Reading the interface of a minibinder against a TRANSPARENT TESTA 9-like protein

The target is a TRANSPARENT TESTA 9-like protein from the fabids, and the sequence used here may be just one domain of it. The site is almost entirely helical, a long, mostly hydrophobic surface dotted with charged side chains. All structures and outcomes here are computational predictions, not experimental measurements.

Target sequence: MWLSFFRPLDRFSLQNFKYVVNELREIKVVDEHNKESVVDLLQSVVEIVTYGDKQDPMIFEYFMECQVLAEFLRVLKISRDSRIEIPLLQRFEHNDSKYG

The starting binder has 86 residues and meets the site with two helices: SELEEMEEEIEKAKKELKDEIAEVKAKGAVLNEMIASMPPEDAEELKEELKELDKTIEMLEKLLKVSRKLIKKIRRARRELAEEEQ

Modelled complex:
């Protein structure tokens, strides 16, 4: 993330928050190529909203008006499903020989 | 009013966060049971996913804490507005 190298003030701006949220909206699939950057985006939302609690009420307005929580949870579930649920279901299936 | 609508939306957000935290914690409990019933060499991937679930819970709890503070601020503002209209 190029923006993660900038000073904290730029990183916590409403403009950067809008950028991070727009990046989240574009995520439809999580795979090995993007899974770390997806986690970084999710963490950025939490950090920016936590900062906005004390410093910038415009961040909260954007959070509420633009369905940011819904996008956050949608992406979080896609990321979790690709890593955990499908492999877990395959491992619950068991027979007299291990997968074999 | 706008303050009333904001309060309702934050209450929905708070409920969704609490439900998601409960769901993720339940998945963590299932992972712990699976890890306990399998050979250690087979469990490494599941242990890594358990760590990711813990990070997820931390993120959600931070958002929930912010939501609780925001709803307190909105309720205070509504109370002060009602007092001024008397």
């Amino acid at each position: 993330m190029w923006l993660s190298f900038f000073r904290p003030l730029d990183r916590f701006s409403l403009q950067n928050f809008k950028y991070v949220v727009n990046e989240l909206r574009e995520i439809k699939v999580v795979d090995e190529h993007n899974k770390e950057s997806v986690v970084d985006l999710l963490q950025s939302v939490v950090e920016i909203v936590t900062y906005g609690d004390k410093q910038d009420p415009m961040i909260f307005e954007y959070f509420m008006e633009c369905q940011v929580l819904a996008e956050f949870l949608r992406v979080l579930k896609i990321s979790r499903d690709s890593r955990i649920e499908i492999p877990l279901l395959q491992r619950f299936e068991h027979n007299d020989s291990k997968y074999g | 009013s706008e303050l009333e609508e904001m309060e309702e939306e934050i209450e929905k957000a708070k409920k969704e966060l609490k439900d998601e935290i409960a769901e993720v914690k339940a998945k963590g409990a299932v992972l712990n049971e699976m890890i306990a019933s399998m050979p250690p060499e087979d469990a490494e991937e599941l242990k890594e996913e358990l760590k990711e679930l813990d990070k997820t819970i931390e993120m959600l709890e931070k958002l929930l804490k912010v939501s609780r503070k925001l709803i307190k601020k909105i309720r205070r503002a509504r109370r002060e507005l009602a007092e001024e209209e008397q």

Each variant is made from the best design so far, the baseline, and compared with it.

We begin with M59V, in the binder's second helix, where methionine nestles among the target's L42, Q43, V46 and F72. The variant is expected to be a much weaker binder. Valine only grazes target V39, the binder shifts, and its first helix loses contacts with target M64, L69 and L73. A short, branched side chain probably cannot fill the space that methionine reaches.

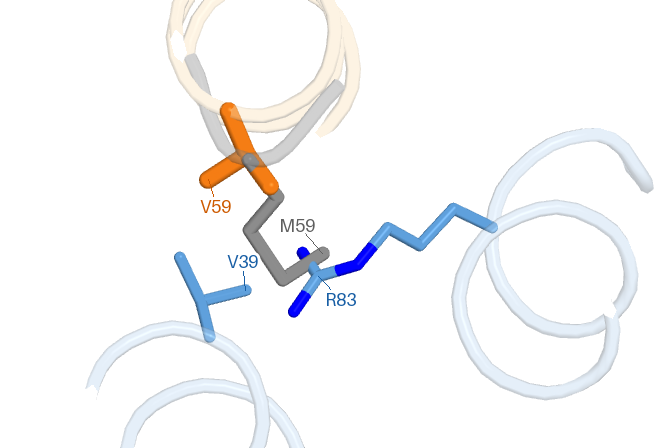
M59V near target V39 and R83, with the old binder laid onto the new pose; the old side chain is gray, the new one orange and the target blue. Only one of the repeated predictions is pictured each time, with dashes for its possible hydrogen bonds; the description keeps to bonds found in a majority of the models.

One turn earlier, T56D replaces a threonine that rests against target L76. The modelled interface improves greatly, and this becomes the baseline. Aspartate keeps the L76 contact and forms a salt bridge with target R83, which binder E52 now touches too. The new charge pair likely explains the gain, which comes despite lost salt bridges to target E85 and R91.

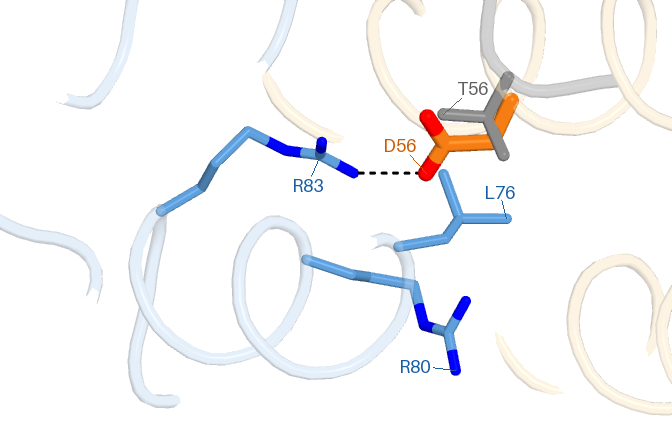
T56D with target L76, R80 and R83.

D56Y then exchanges that aspartate, with its links to target L76 and R83, for an aromatic ring. The swap is predicted to destabilize the complex severely. Tyrosine still touches L76, but the salt bridge goes and the pose shifts. Bulk appears to be no substitute for charge here.

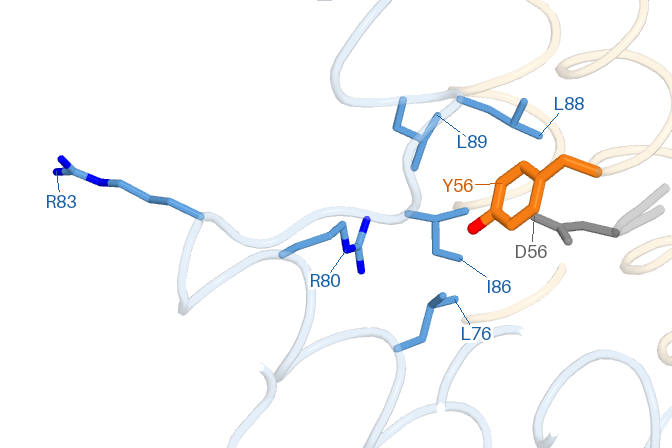
D56Y with target L76, R80, R83 and neighbouring residues.

In the first helix, K27Y removes a lysine lying along target R80. Predicted binding is about the same, so the baseline stays. Tyrosine finds no lasting partner, suggesting that the lysine's contact contributes little.

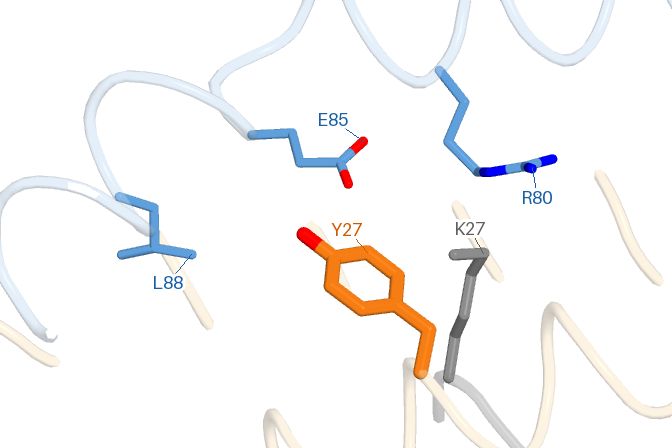
K27Y with target R80, E85 and L88.

L31F enlarges a nearby leucine that has no stable target contact in this baseline. The modelled interface is no better or worse. Phenylalanine reaches target I84 and L89, and binder M34 and M38 meet target F92, while binder K27 leaves target R80. The added hydrophobic contacts bring no net gain.

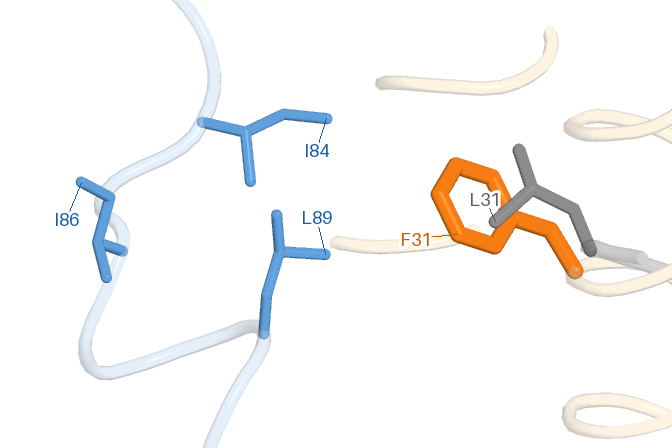
L31F with target I84, I86 and L89.

D56E lengthens the acid that touches target L76 and pairs with R83. The prediction is essentially unchanged, and aspartate is retained. Glutamate holds both contacts and adds a salt bridge to target R80. Taken with the threonine and tyrosine results, this suggests that negative charge matters more than exact length.

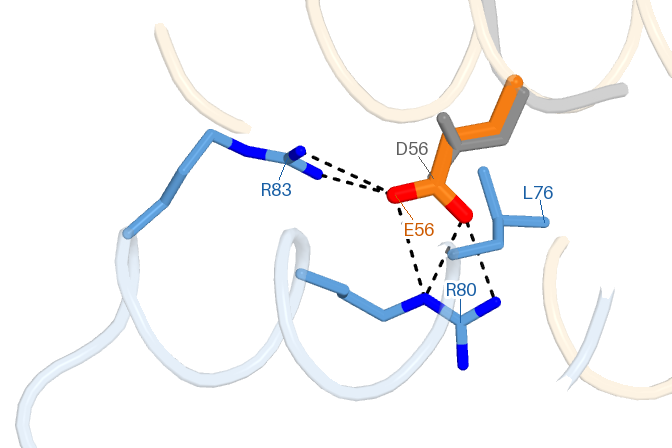
D56E with target L76, R80 and R83.

E20F changes a first-helix glutamate that leans on target L73 and pairs with R80. This is a far poorer predicted binder. The ring contacts target L73, L76 and K77, but the pose shifts, the R80 salt bridge disappears, and binder E49 loses its own bridge to target R83. This basic stretch of the target seems to need acidic partners.

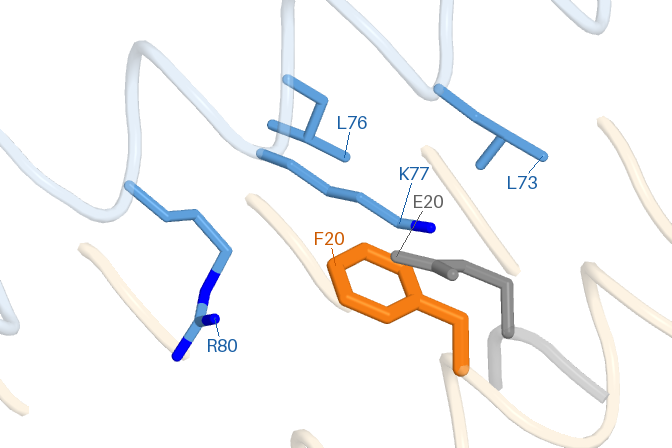
E20F with target L73, L76, K77 and R80.

Late in the second helix, I74Y replaces an isoleucine that makes no consistent contact with the target. The modelled interface deteriorates sharply. Tyrosine reaches target F60 and M64, but the binder moves, giving up contacts with target L73, R80 and R83. Accommodating a large ring at one end may pull the rest out of register.

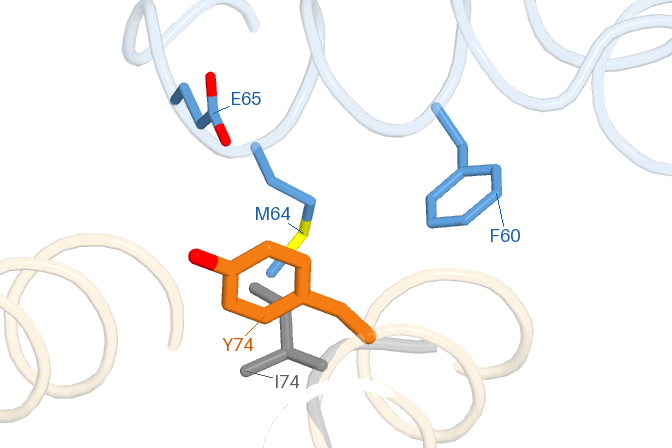
I74Y with target F60, M64 and E65, the old binder laid onto the new pose.

L60P puts proline in the middle of that helix, in place of a leucine contacting target L76. The swap is predicted to diminish binding. Proline has no stable partner, and the binder adopts a different pose. Since proline lacks the backbone NH for a helical hydrogen bond, distortion may add to the cost of losing the leucine.

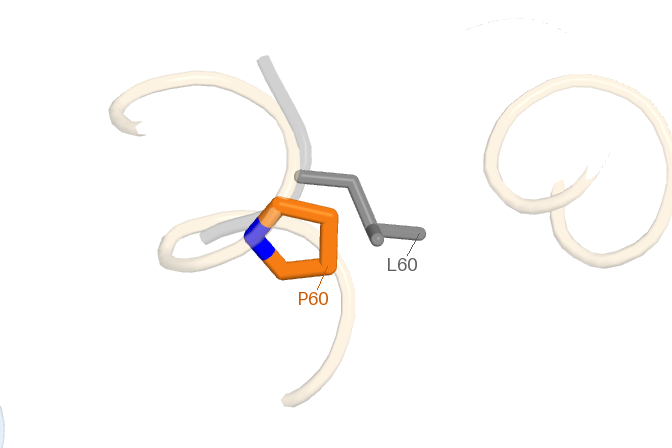
L60P, the old binder laid onto the new pose, with no target residue close enough to draw.

L70Q makes a polar residue of the leucine lying against target F60. The variant is expected to be a stronger binder and becomes the baseline. Glutamine keeps the F60 contact and hydrogen-bonds to target D53, while far away binder M38 and L46 pick up target F92. An amide plausibly suits this boundary between a ring and a carboxylate.

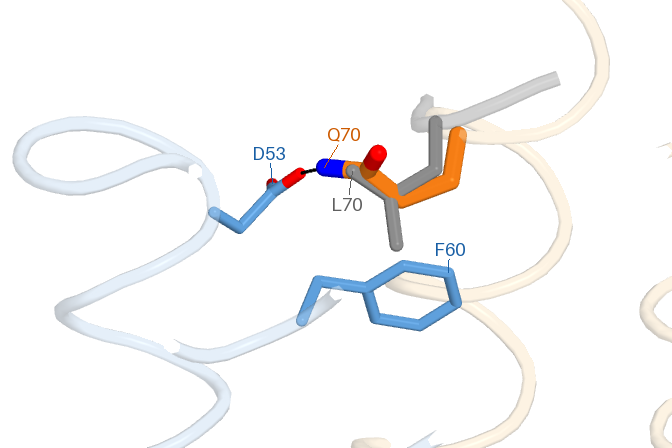
L70Q with target D53 and F60.

Q70M replaces that glutamine, which touches both target D53 and F60, with a nonpolar side chain of similar length. The modelled interface deteriorates. Methionine retains F60 but loses the hydrogen bond, and binder L46 lets go of target F92. As with leucine, hydrophobic contact alone seems to leave an opportunity unused.

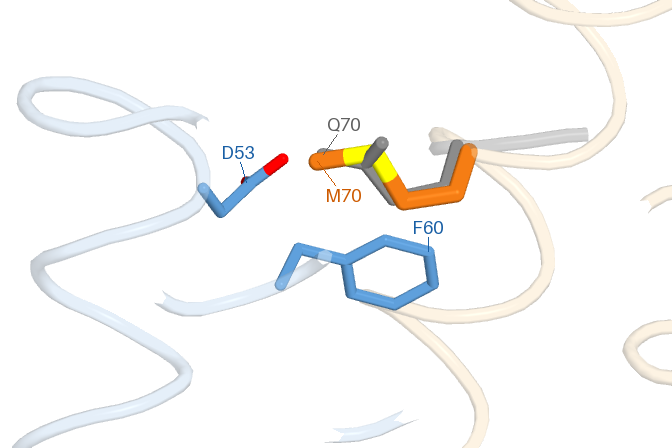
Q70M with target D53 and F60.

Next door, K69R alters a lysine that pairs with target D53 and sits near the like-charged target K54. Predicted binding holds level. Arginine preserves the salt bridge, so either base appears adequate, and lysine stays.

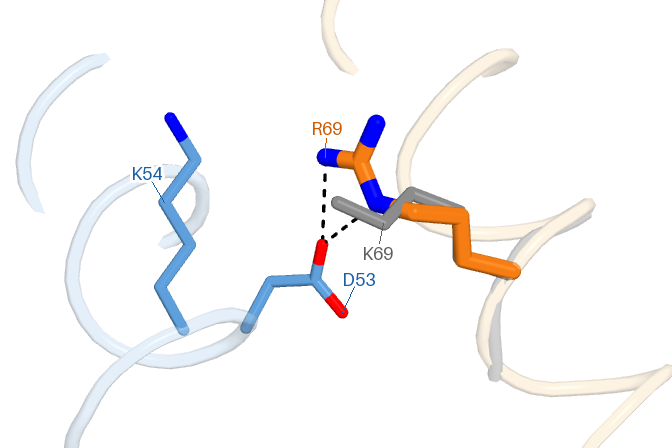
K69R with target D53 and K54.

K62E reverses the charge of a lysine touching target V46. There is no appreciable change in predicted binding. Glutamate touches V46 as well, so the contact probably depends on the carbon portion of the side chain, whatever its charge.

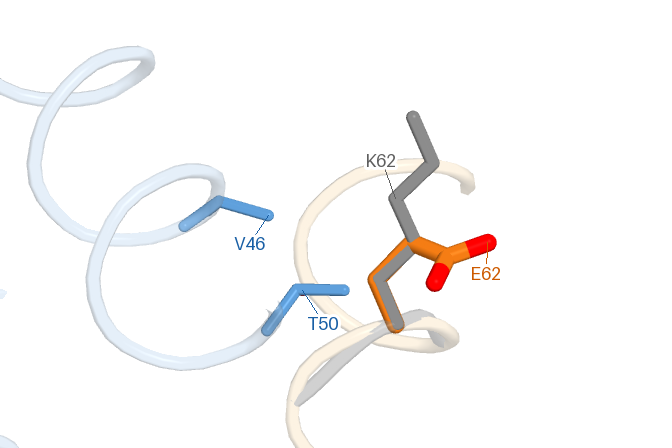
K62E with target V46 and T50.

S37W puts a large ring late in the first helix, where serine has no regular target partner. The predicted effect is neutral. Tryptophan also finds none, and the position appears to lie outside the working interface.

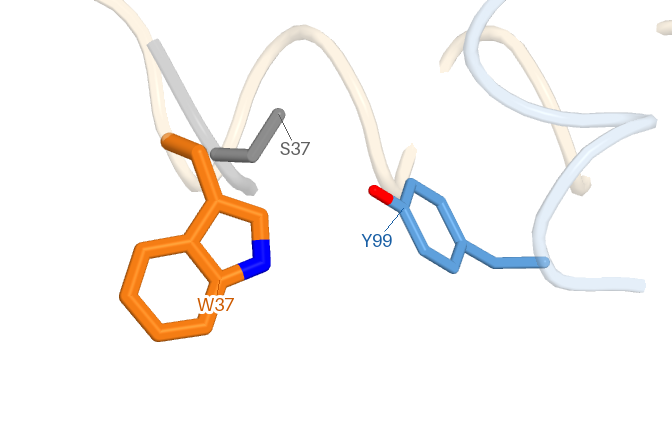
S37W near target Y99.

L46I changes the branching of a second-helix leucine that contacts target L88 and F92. The complex is predicted to be about as stable as before. Isoleucine keeps L88 and loses F92. That contact also vanishes harmlessly in K62E, which makes the hydrogen bond the likelier source of glutamine's advantage at position 70.

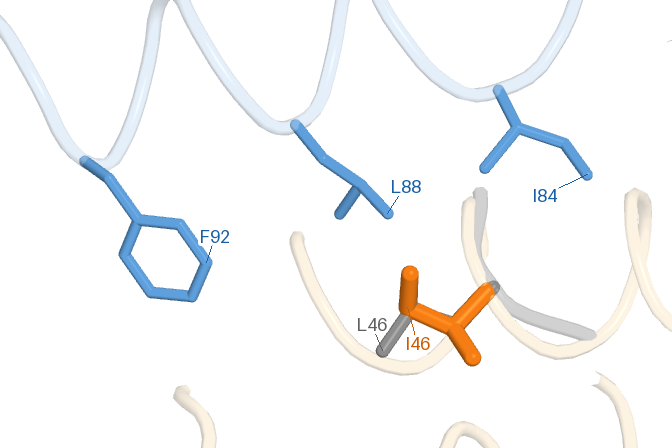
L46I with target I84, L88 and F92.

Q70N shortens the amide that contacts target D53 and F60. The variant is a comparable predicted binder, and glutamine stays. Asparagine maintains both interactions, although binder K73 loses its hydrogen bond to the D53 backbone. Both amides reach D53 and neither hydrophobic residue does, consistent with a preference for a hydrogen-bond donor.

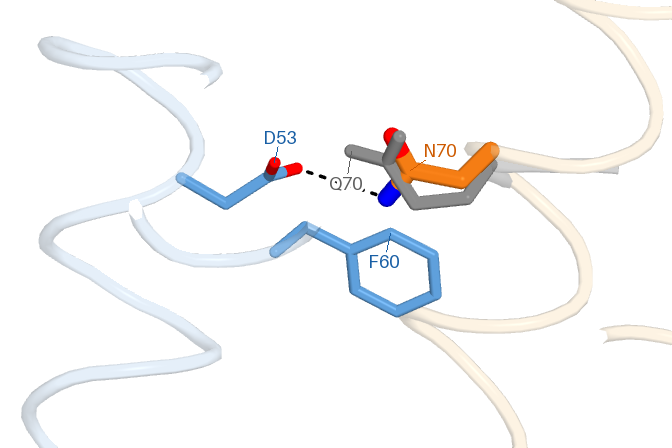
Q70N with target D53 and F60.

The best design overall is T56D/L70Q, a far better predicted binder than the start, with a confidently modelled interface: SELEEMEEEIEKAKKELKDEIAEVKAKGAVLNEMIASMPPEDAEELKEELKELDKDIEMLEKLLKVSRKQIKKIRRARRELAEEEQ

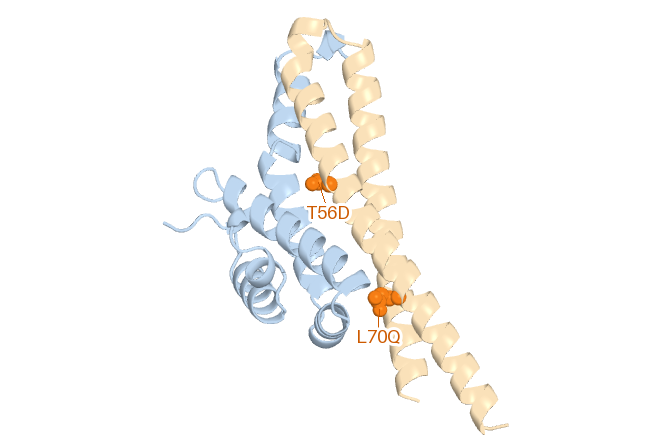
The final complex, with the target pale blue, the binder pale orange and the side chains changed by T56D/L70Q as orange spheres.

The predictions favor a binder with a hydrophobic centre and matched polar partners on either side. Its second helix should offer a long nonpolar side chain at 59 for target L42, V46 and F72, and keep leucine at 60 against target L76. Binder L63 and V66 extend that surface, though neither is varied here. The target's R80 and R83 call for acids, with glutamate at binder position 20 and aspartate or glutamate at 56. Around target D53 and F60, the models prefer an amide at binder position 70 and accept either lysine or arginine at 69.

Binder positions 27, 31, 37, 46 and 62 tolerate the swaps tried, without predicted benefit. The changes to avoid are shortening M59 to valine, putting proline at 60, trading the acids at 20 or 56 for aromatic rings, and placing tyrosine at 74. Each of these moves the modelled binder, and the new contacts that some of them make do not compensate.